The target was a bacterial Fido domain-containing protein.

Target sequence: MSATYLGLEDLLALADDLGVLQVRDLGLLASAAQRPATSLYGEEVYPALADKAAVVLESIVRNDPLIDGNKRLGWLSMVVFLGLNGVDLDVEDDDAYEIVISVAEGCRAWQATAAWLREHGVGD

Starting nanobody binder, numbered sequentially along the chain: EVQLVESGGGLVQPGRSLTLSCAASGFDDSKGLMGWYRQAPGKQRELVAAIFLKIIFYADSVKGRFTISRDNAKNSIYLQMNSLRPEDTALYYCAAFLLRSFRWYWGQGTQVTVSS

All structures and binding outcomes here were predicted by computation, and none was measured.

The first candidate carried two swaps in the binder's CDR3 loop, Leu99 to Asn and Phe102 to Leu. Leu99 had rested against the target's Asp17 and Leu76, and Phe102 against its Trp75 and Leu76. The variant's predicted affinity probably sank below that of the starting baseline. No reliable pose emerged, so contacts could not explain the drop or assign it to either swap.

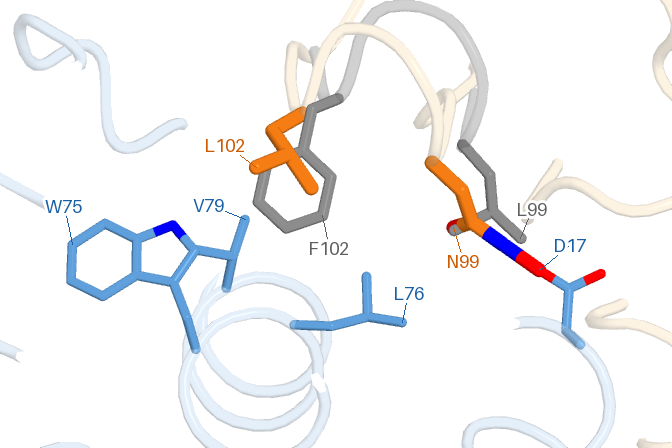
Binder swaps Leu99 to Asn and Phe102 to Leu, with old side chains gray, new ones orange, and target Asp17, Trp75, Leu76 and Val79 blue. Throughout, dashed lines are the polar contacts of just the one model drawn; the discussion ignores those that don't recur across predictions.

The next candidate paired Phe52 to Ile in CDR2 with Trp104 to Leu in CDR3. Phe52 had touched target Leu14, while Trp104 had lain against target Gly83 and Asp88. Predicted affinity after these swaps was reduced. The binder could not be placed with confidence. Shrinking two aromatic side chains may have cost buried surface, though their effects were not separated.

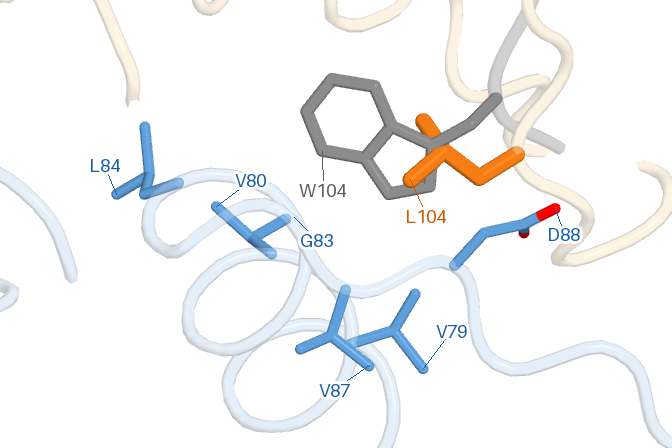
Binder Trp104 to Leu, with target Val79, Gly83, Leu84 and Asp88.

Arg103 to Lys changed a CDR3 residue that had formed a salt bridge with target Asp90. When it was introduced, the modelled complex was tighter, and this candidate became the baseline. Lys103 kept the positive charge but held no lasting contact with the target, so the contacts did not explain the gain.

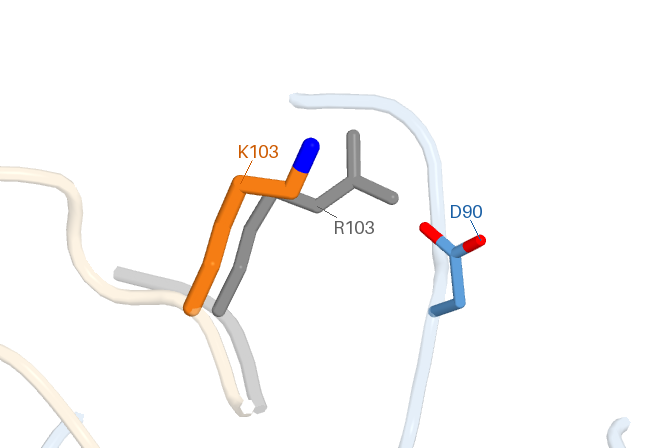
Binder Arg103 to Lys, with target Asp90.

Phe57 to Lys replaced a CDR2 ring that had leaned on target Thr4, Asp10 and Leu84. The call was that predicted binding went up, and Lys57 joined the baseline. The lysine still lay along target Thr4, and now hydrogen-bonded to it and to the backbone of target Ser2. Binder Phe52 also reached target Val80, while binder Leu53 left target Asp17. The target's polar N-terminal loop probably suited a long hydrogen-bond donor better than a nonpolar ring.

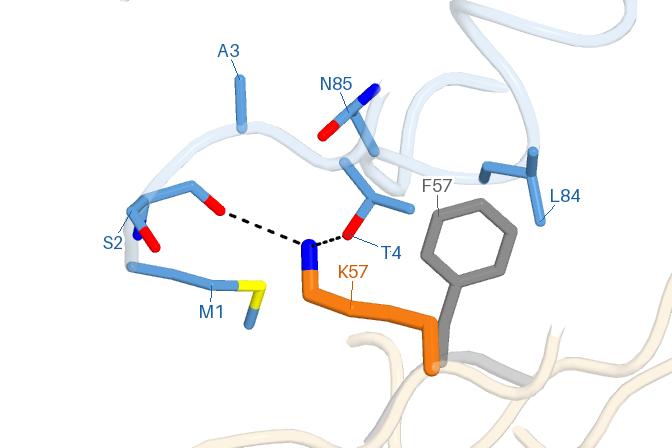
Binder Phe57 to Lys, with the old binder laid onto the new pose near target Ser2, Thr4, Leu84 and Asn85.

Lys57 to Leu then exchanged the side chain that had bonded to target Ser2 and Thr4. This variant's computed affinity probably fell far below the baseline, so Lys57 stayed. No trustworthy pose was found. Leucine, like phenylalanine, cannot donate a side-chain hydrogen bond, which may be why both trailed lysine.

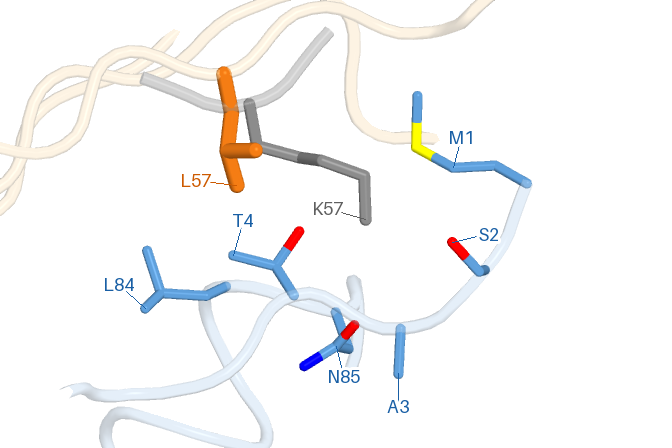
Binder Lys57 to Leu, with target Ser2, Thr4, Leu84 and Asn85.

Leu99 to Asn was next made alone. In the baseline, this CDR3 leucine sat among the target's helical residues Leu14, Asp17 and Leu76. Expected affinity after the swap was reduced. Asn99 hydrogen-bonded to target Asp17 but lost both target leucines. Binder Lys103 gained a salt bridge to target Asp90, yet the new polar contacts apparently did not repay the lost hydrophobic packing.

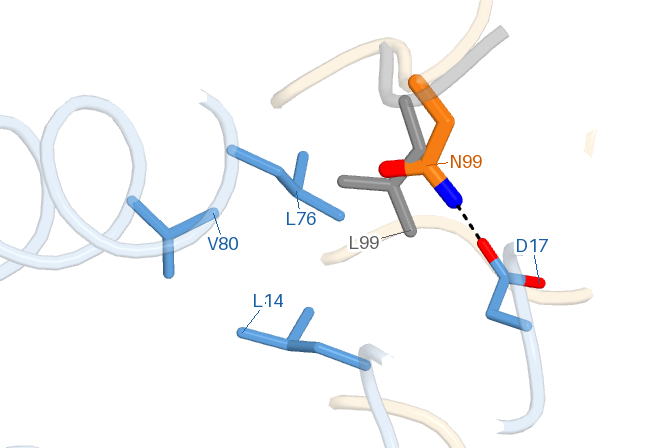
Binder Leu99 to Asn, with target Leu14, Asp17, Leu76 and Val80.

Leu33 to His altered a CDR1 residue that had nestled against target Gly83 and Leu84. With histidine introduced, the predicted complex was weaker. His33 only grazed target Leu14 and Asp17, and binder Lys57 and Trp104 each lost some packing. A polar ring was probably a poor match for the nonpolar helix end that leucine had covered.

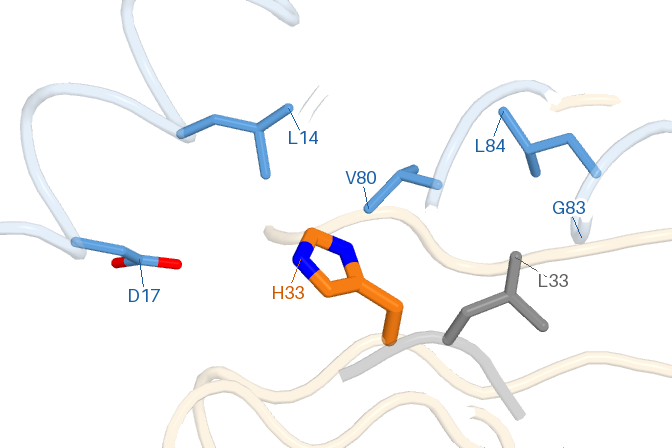
Binder Leu33 to His, with target Leu14, Asp17, Gly83 and Leu84.

Ala50 to Arg in CDR2 came together with Leu99 to Tyr. Ala50 had just brushed target Leu84, and Leu99 had contacted target Leu14, Asp17 and Leu76. The call for the pair was that modelled binding went sharply down. The pose was too uncertain to interpret. Either larger side chain might have crowded the interface.

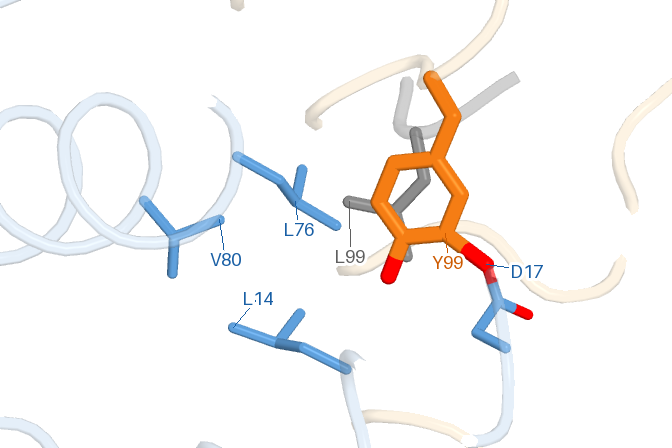
Binder Leu99 to Tyr, with target Leu14, Asp17, Leu76 and Val80.

Another candidate combined Ala50 to Arg with Leu99 to Ile, starting from those same contacts. Its predicted affinity probably dropped far below the baseline. Arg50 formed a salt bridge with target Asp88 and bonded to the backbone of target Gly83, while binder Tyr37 lost its own bond to that backbone. Ile99 kept target Asp17 and Leu76 but not Leu14. Arginine, common to both pairs, may have displaced its neighbours, but it was never tested alone.

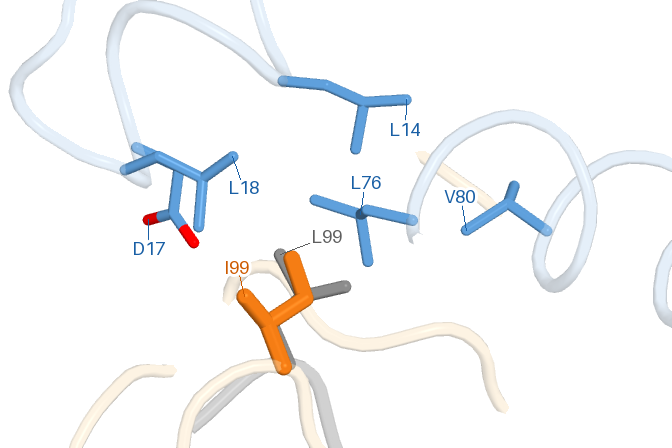
Binder Leu99 to Ile, with target Leu14, Asp17, Leu18 and Leu76.

Leu53 to Gly removed a CDR2 side chain that had only skimmed target Asp10 and Ala13. Computed affinity afterwards was about unchanged, and the baseline was kept. Gly53 made no stable contact, while binder Lys31 reached target Asp17 and binder Phe52 traded target Val80 for Asp10. The leucine had probably contributed little.

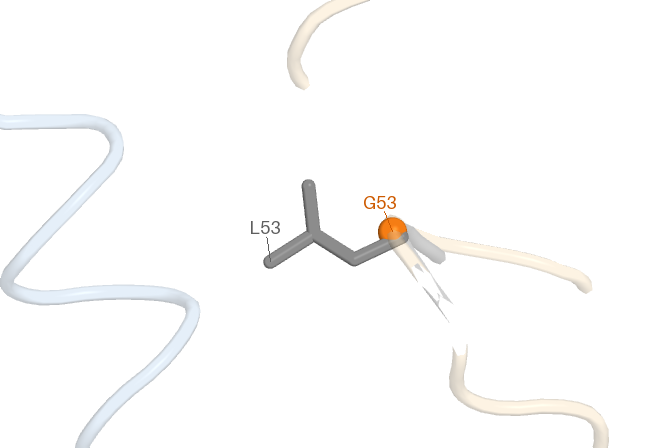
Binder Leu53 to Gly, with the old binder laid onto the new pose and no target residue near enough to draw.

Leu33 to Met returned to the CDR1 position beside target Gly83 and Leu84. When methionine was introduced, the modelled complex was essentially no different in strength, and Leu33 stayed. Met33 covered the same two residues, suggesting that a flexible hydrophobic side chain of similar size could do the same job.

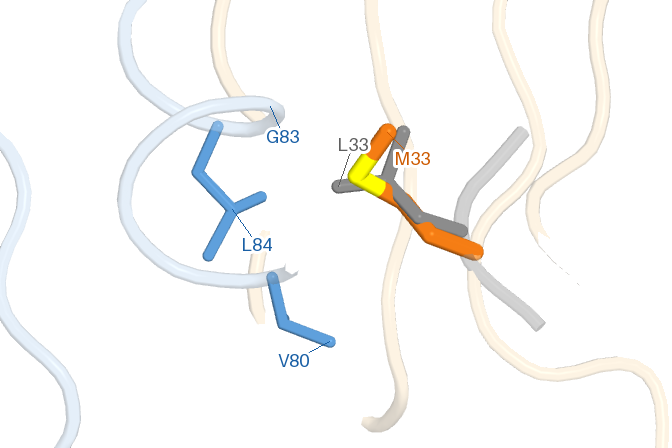
Binder Leu33 to Met, with target Val80, Gly83 and Leu84.

Phe102 to Asn changed the CDR3 ring that had pressed against target Trp75 and Leu76. Here the call was that predicted binding went up by a large margin, and the candidate became the baseline. Asn102 stayed against target Leu76 and hydrogen-bonded to target Trp75. Elsewhere, the backbone of binder Lys31 bonded to target Asp17 and binder Ile55 met target Leu6, although binder Tyr37 lost its bond to target Gly83. The small amide probably gave the tryptophan a polar partner and let the other loops settle.

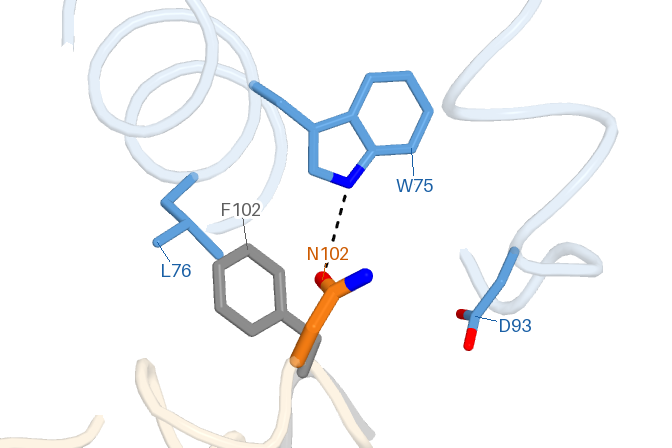
Binder Phe102 to Asn, with target Trp75, Leu76 and Asp93.

Trp104 to Phe trimmed a CDR3 residue that had covered target Gly83 and Asp88 and hydrogen-bonded to the backbone of target Leu89. The variant's expected affinity probably sank far below the baseline. Phe104 kept the packing but lacked the bond, and the binder shifted, breaking the salt bridge between its Arg45 and target Asp88. The indole NH may have helped hold the binder in register.

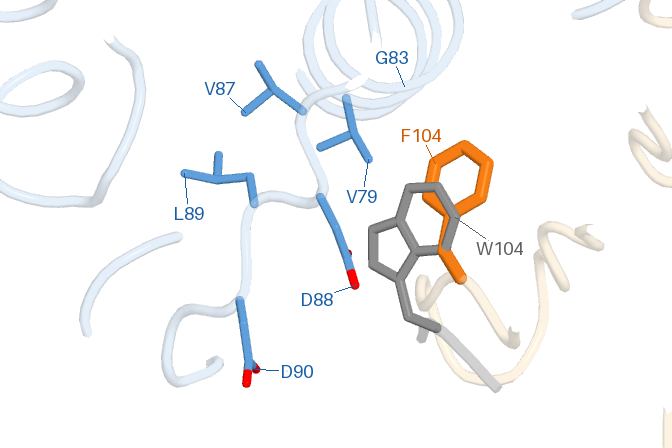
Binder Trp104 to Phe, with target Gly83, Asp88, Leu89 and Asp90.

Leu33 to Glu was combined with Lys57 to Ser. Leu33 had touched target Val80, Gly83 and Leu84, and Lys57 had bonded to target Ser2, Thr4 and Asn85. Predicted affinity after both swaps was greatly reduced. No dependable pose resulted. A charge on the hydrophobic patch or a serine too short to reach its partners could each have been responsible.

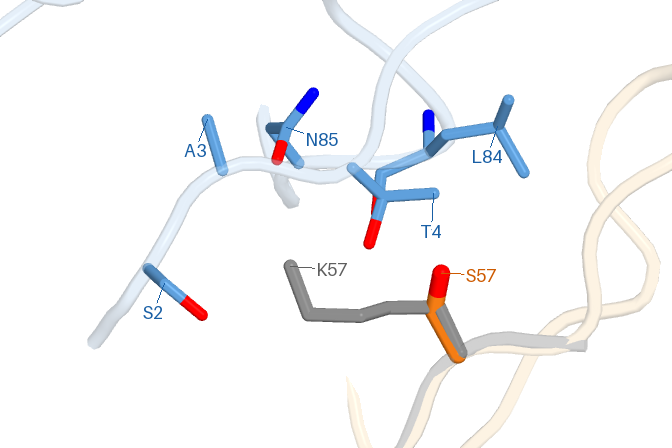
Binder Lys57 to Ser, with the variant laid onto the earlier design's pose near target Ser2, Thr4 and Asn85.

Trp104 to Tyr again replaced the indole that had met target Gly83, Asp88 and the Leu89 backbone. With tyrosine introduced, the computed complex was about as tight as before, and Trp104 was retained. Tyr104 lay along target Asp88, Leu89 and Asp90. A large ring bearing a polar group seemed to suit this loop, although tyrosine showed no hydrogen bond, so that bond alone could not explain the difference from phenylalanine.

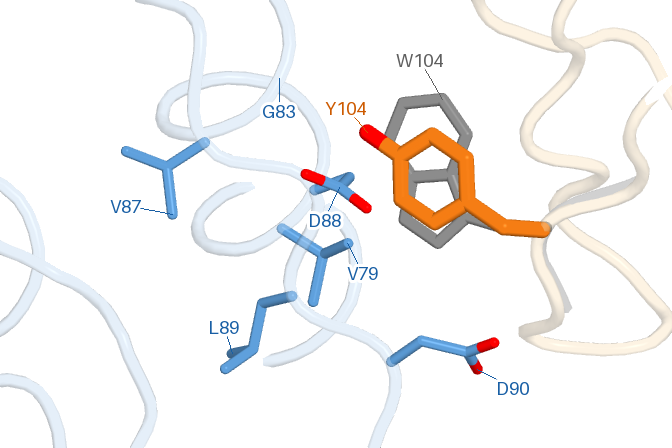
Binder Trp104 to Tyr, with target Gly83, Asp88, Leu89 and Asp90.

Ala50 to Leu enlarged the CDR2 residue that had scarcely reached target Leu84. The call was that expected binding went down. Leu50 made fuller contact with that leucine, but binder Lys57 gave up its bonds to target Ser2 and Asn85 for one to the target's Leu84 backbone, and binder Ile55 left target Leu6. Added bulk here probably disturbed more useful contacts nearby.

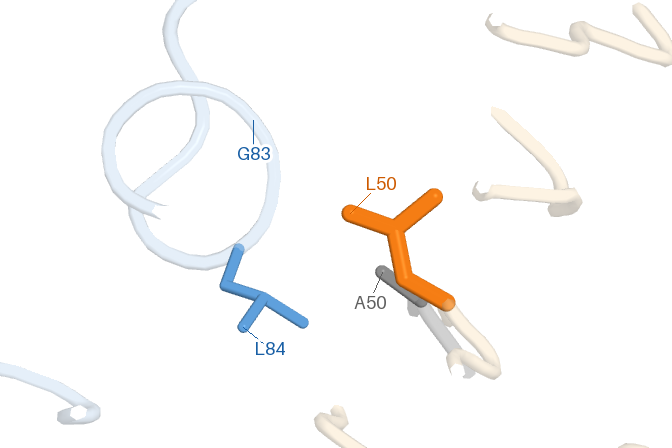
Binder Ala50 to Leu, with target Gly83 and Leu84.

Leu33 to Trp put a double ring where leucine had fitted against target Val80, Gly83 and Leu84. This variant's modelled affinity probably fell far below the baseline. Trp33 spread over target Leu6, Asp10, Val80 and Leu84, but the pose moved, separating binder Lys31 from target Asp17 and breaking the salt bridge from binder Arg45 to target Asp88. Tryptophan was probably too large for a site that accepted leucine and methionine.

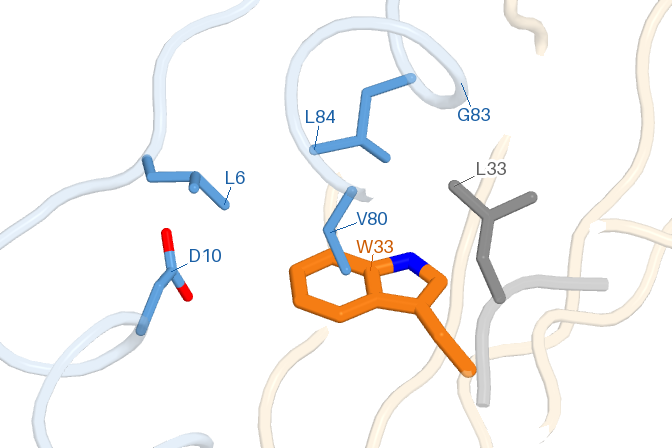
Binder Leu33 to Trp, with target Leu6, Asp10, Val80 and Leu84.

Lys31 to Arg and Gly32 to Ala were made together in CDR1. Lys31 had lain against target Asp17 and bonded to it through its own backbone, while Gly32 had no consistent contact. Predicted affinity after the pair was improved, and both swaps entered the baseline. Arg31 stayed against target Asp17 without the backbone bond, and Ala32 made no lasting contact. Alanine may have stiffened the loop, but the contacts did not explain the gain, and neither swap could be credited alone.

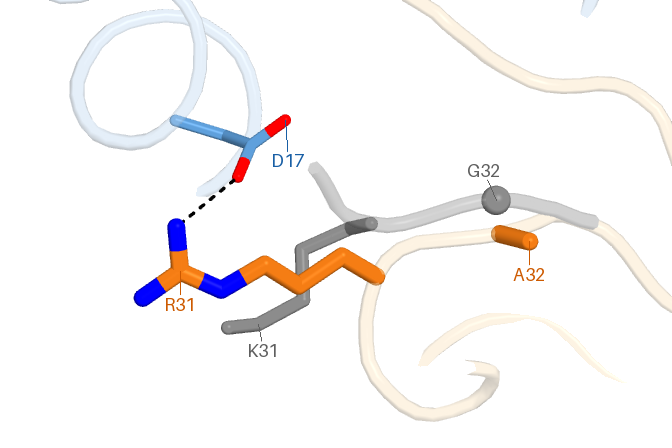
Binder Lys31 to Arg and Gly32 to Ala, with target Asp17.

Trp104 to Asn replaced a side chain that now spanned target Gly83, Asp88 and Asp90 and bonded to the target's Leu89 backbone. When it was introduced, the predicted complex was much weaker, and the baseline stood. Asn104 touched and hydrogen-bonded to target Asp88 only. The binder shifted, its Arg31 leaving target Asp17 and its Arg45 losing the salt bridge. A small amide apparently could not substitute for a broad ring here.

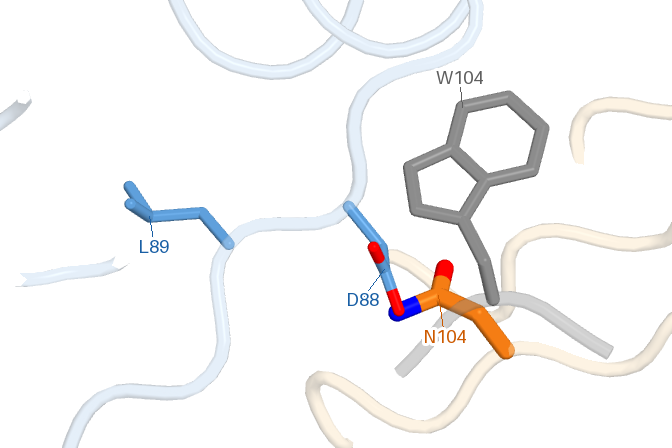
Binder Trp104 to Asn, with the old binder laid onto the new pose near target Asp88 and Leu89.

The best design overall carried Lys31 to Arg, Gly32 to Ala, Phe57 to Lys, Phe102 to Asn and Arg103 to Lys. It was predicted to bind far better than the start, with a confidently modelled interface.

Final sequence: EVQLVESGGGLVQPGRSLTLSCAASGFDDSRALMGWYRQAPGKQRELVAAIFLKIIKYADSVKGRFTISRDNAKNSIYLQMNSLRPEDTALYYCAAFLLRSNKWYWGQGTQVTVSS

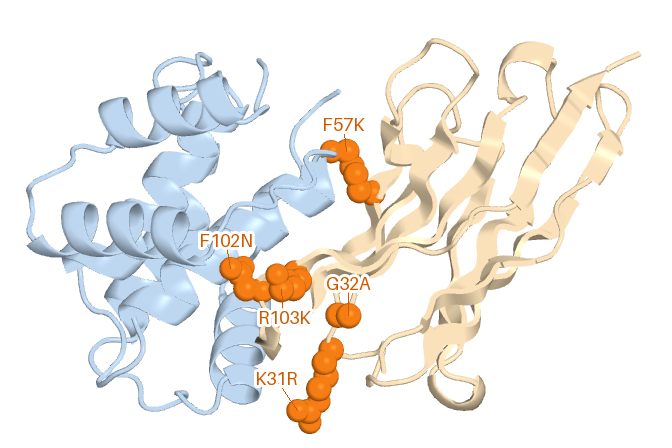
The whole final complex, with the target pale blue, the binder pale orange, and side chains that differ from the start as orange spheres.

Against this target, the predictions favored a hydrophobic centre with well-placed polar groups around it. Binder Leu33, Phe52, Phe97 and Leu99 covered the helical patch formed by target Leu14, Leu76, Val79, Val80 and Leu84. Binder position 33 did best with a medium hydrophobic side chain, leucine or methionine, and position 99 with leucine. Around that centre, the favored binder residues were Lys57, bonding to target Ser2, Thr4 and Asn85; Asn102, bonding to target Trp75; and tryptophan or tyrosine at 104, along the target loop from Asp88 to Asp90. Binder Lys103 and the pair of Arg31 and Ala32 were also preferred, for unclear reasons, while position 53 tolerated losing its side chain.

The predictions disfavored histidine or tryptophan at binder position 33, added bulk at 50, nonpolar residues at 57, asparagine at 99, and phenylalanine or asparagine at 104. New local contacts were not enough on their own, and the swaps that shifted the pose and broke the salt bridge from binder Arg45 to target Asp88 all came with large losses in predicted binding.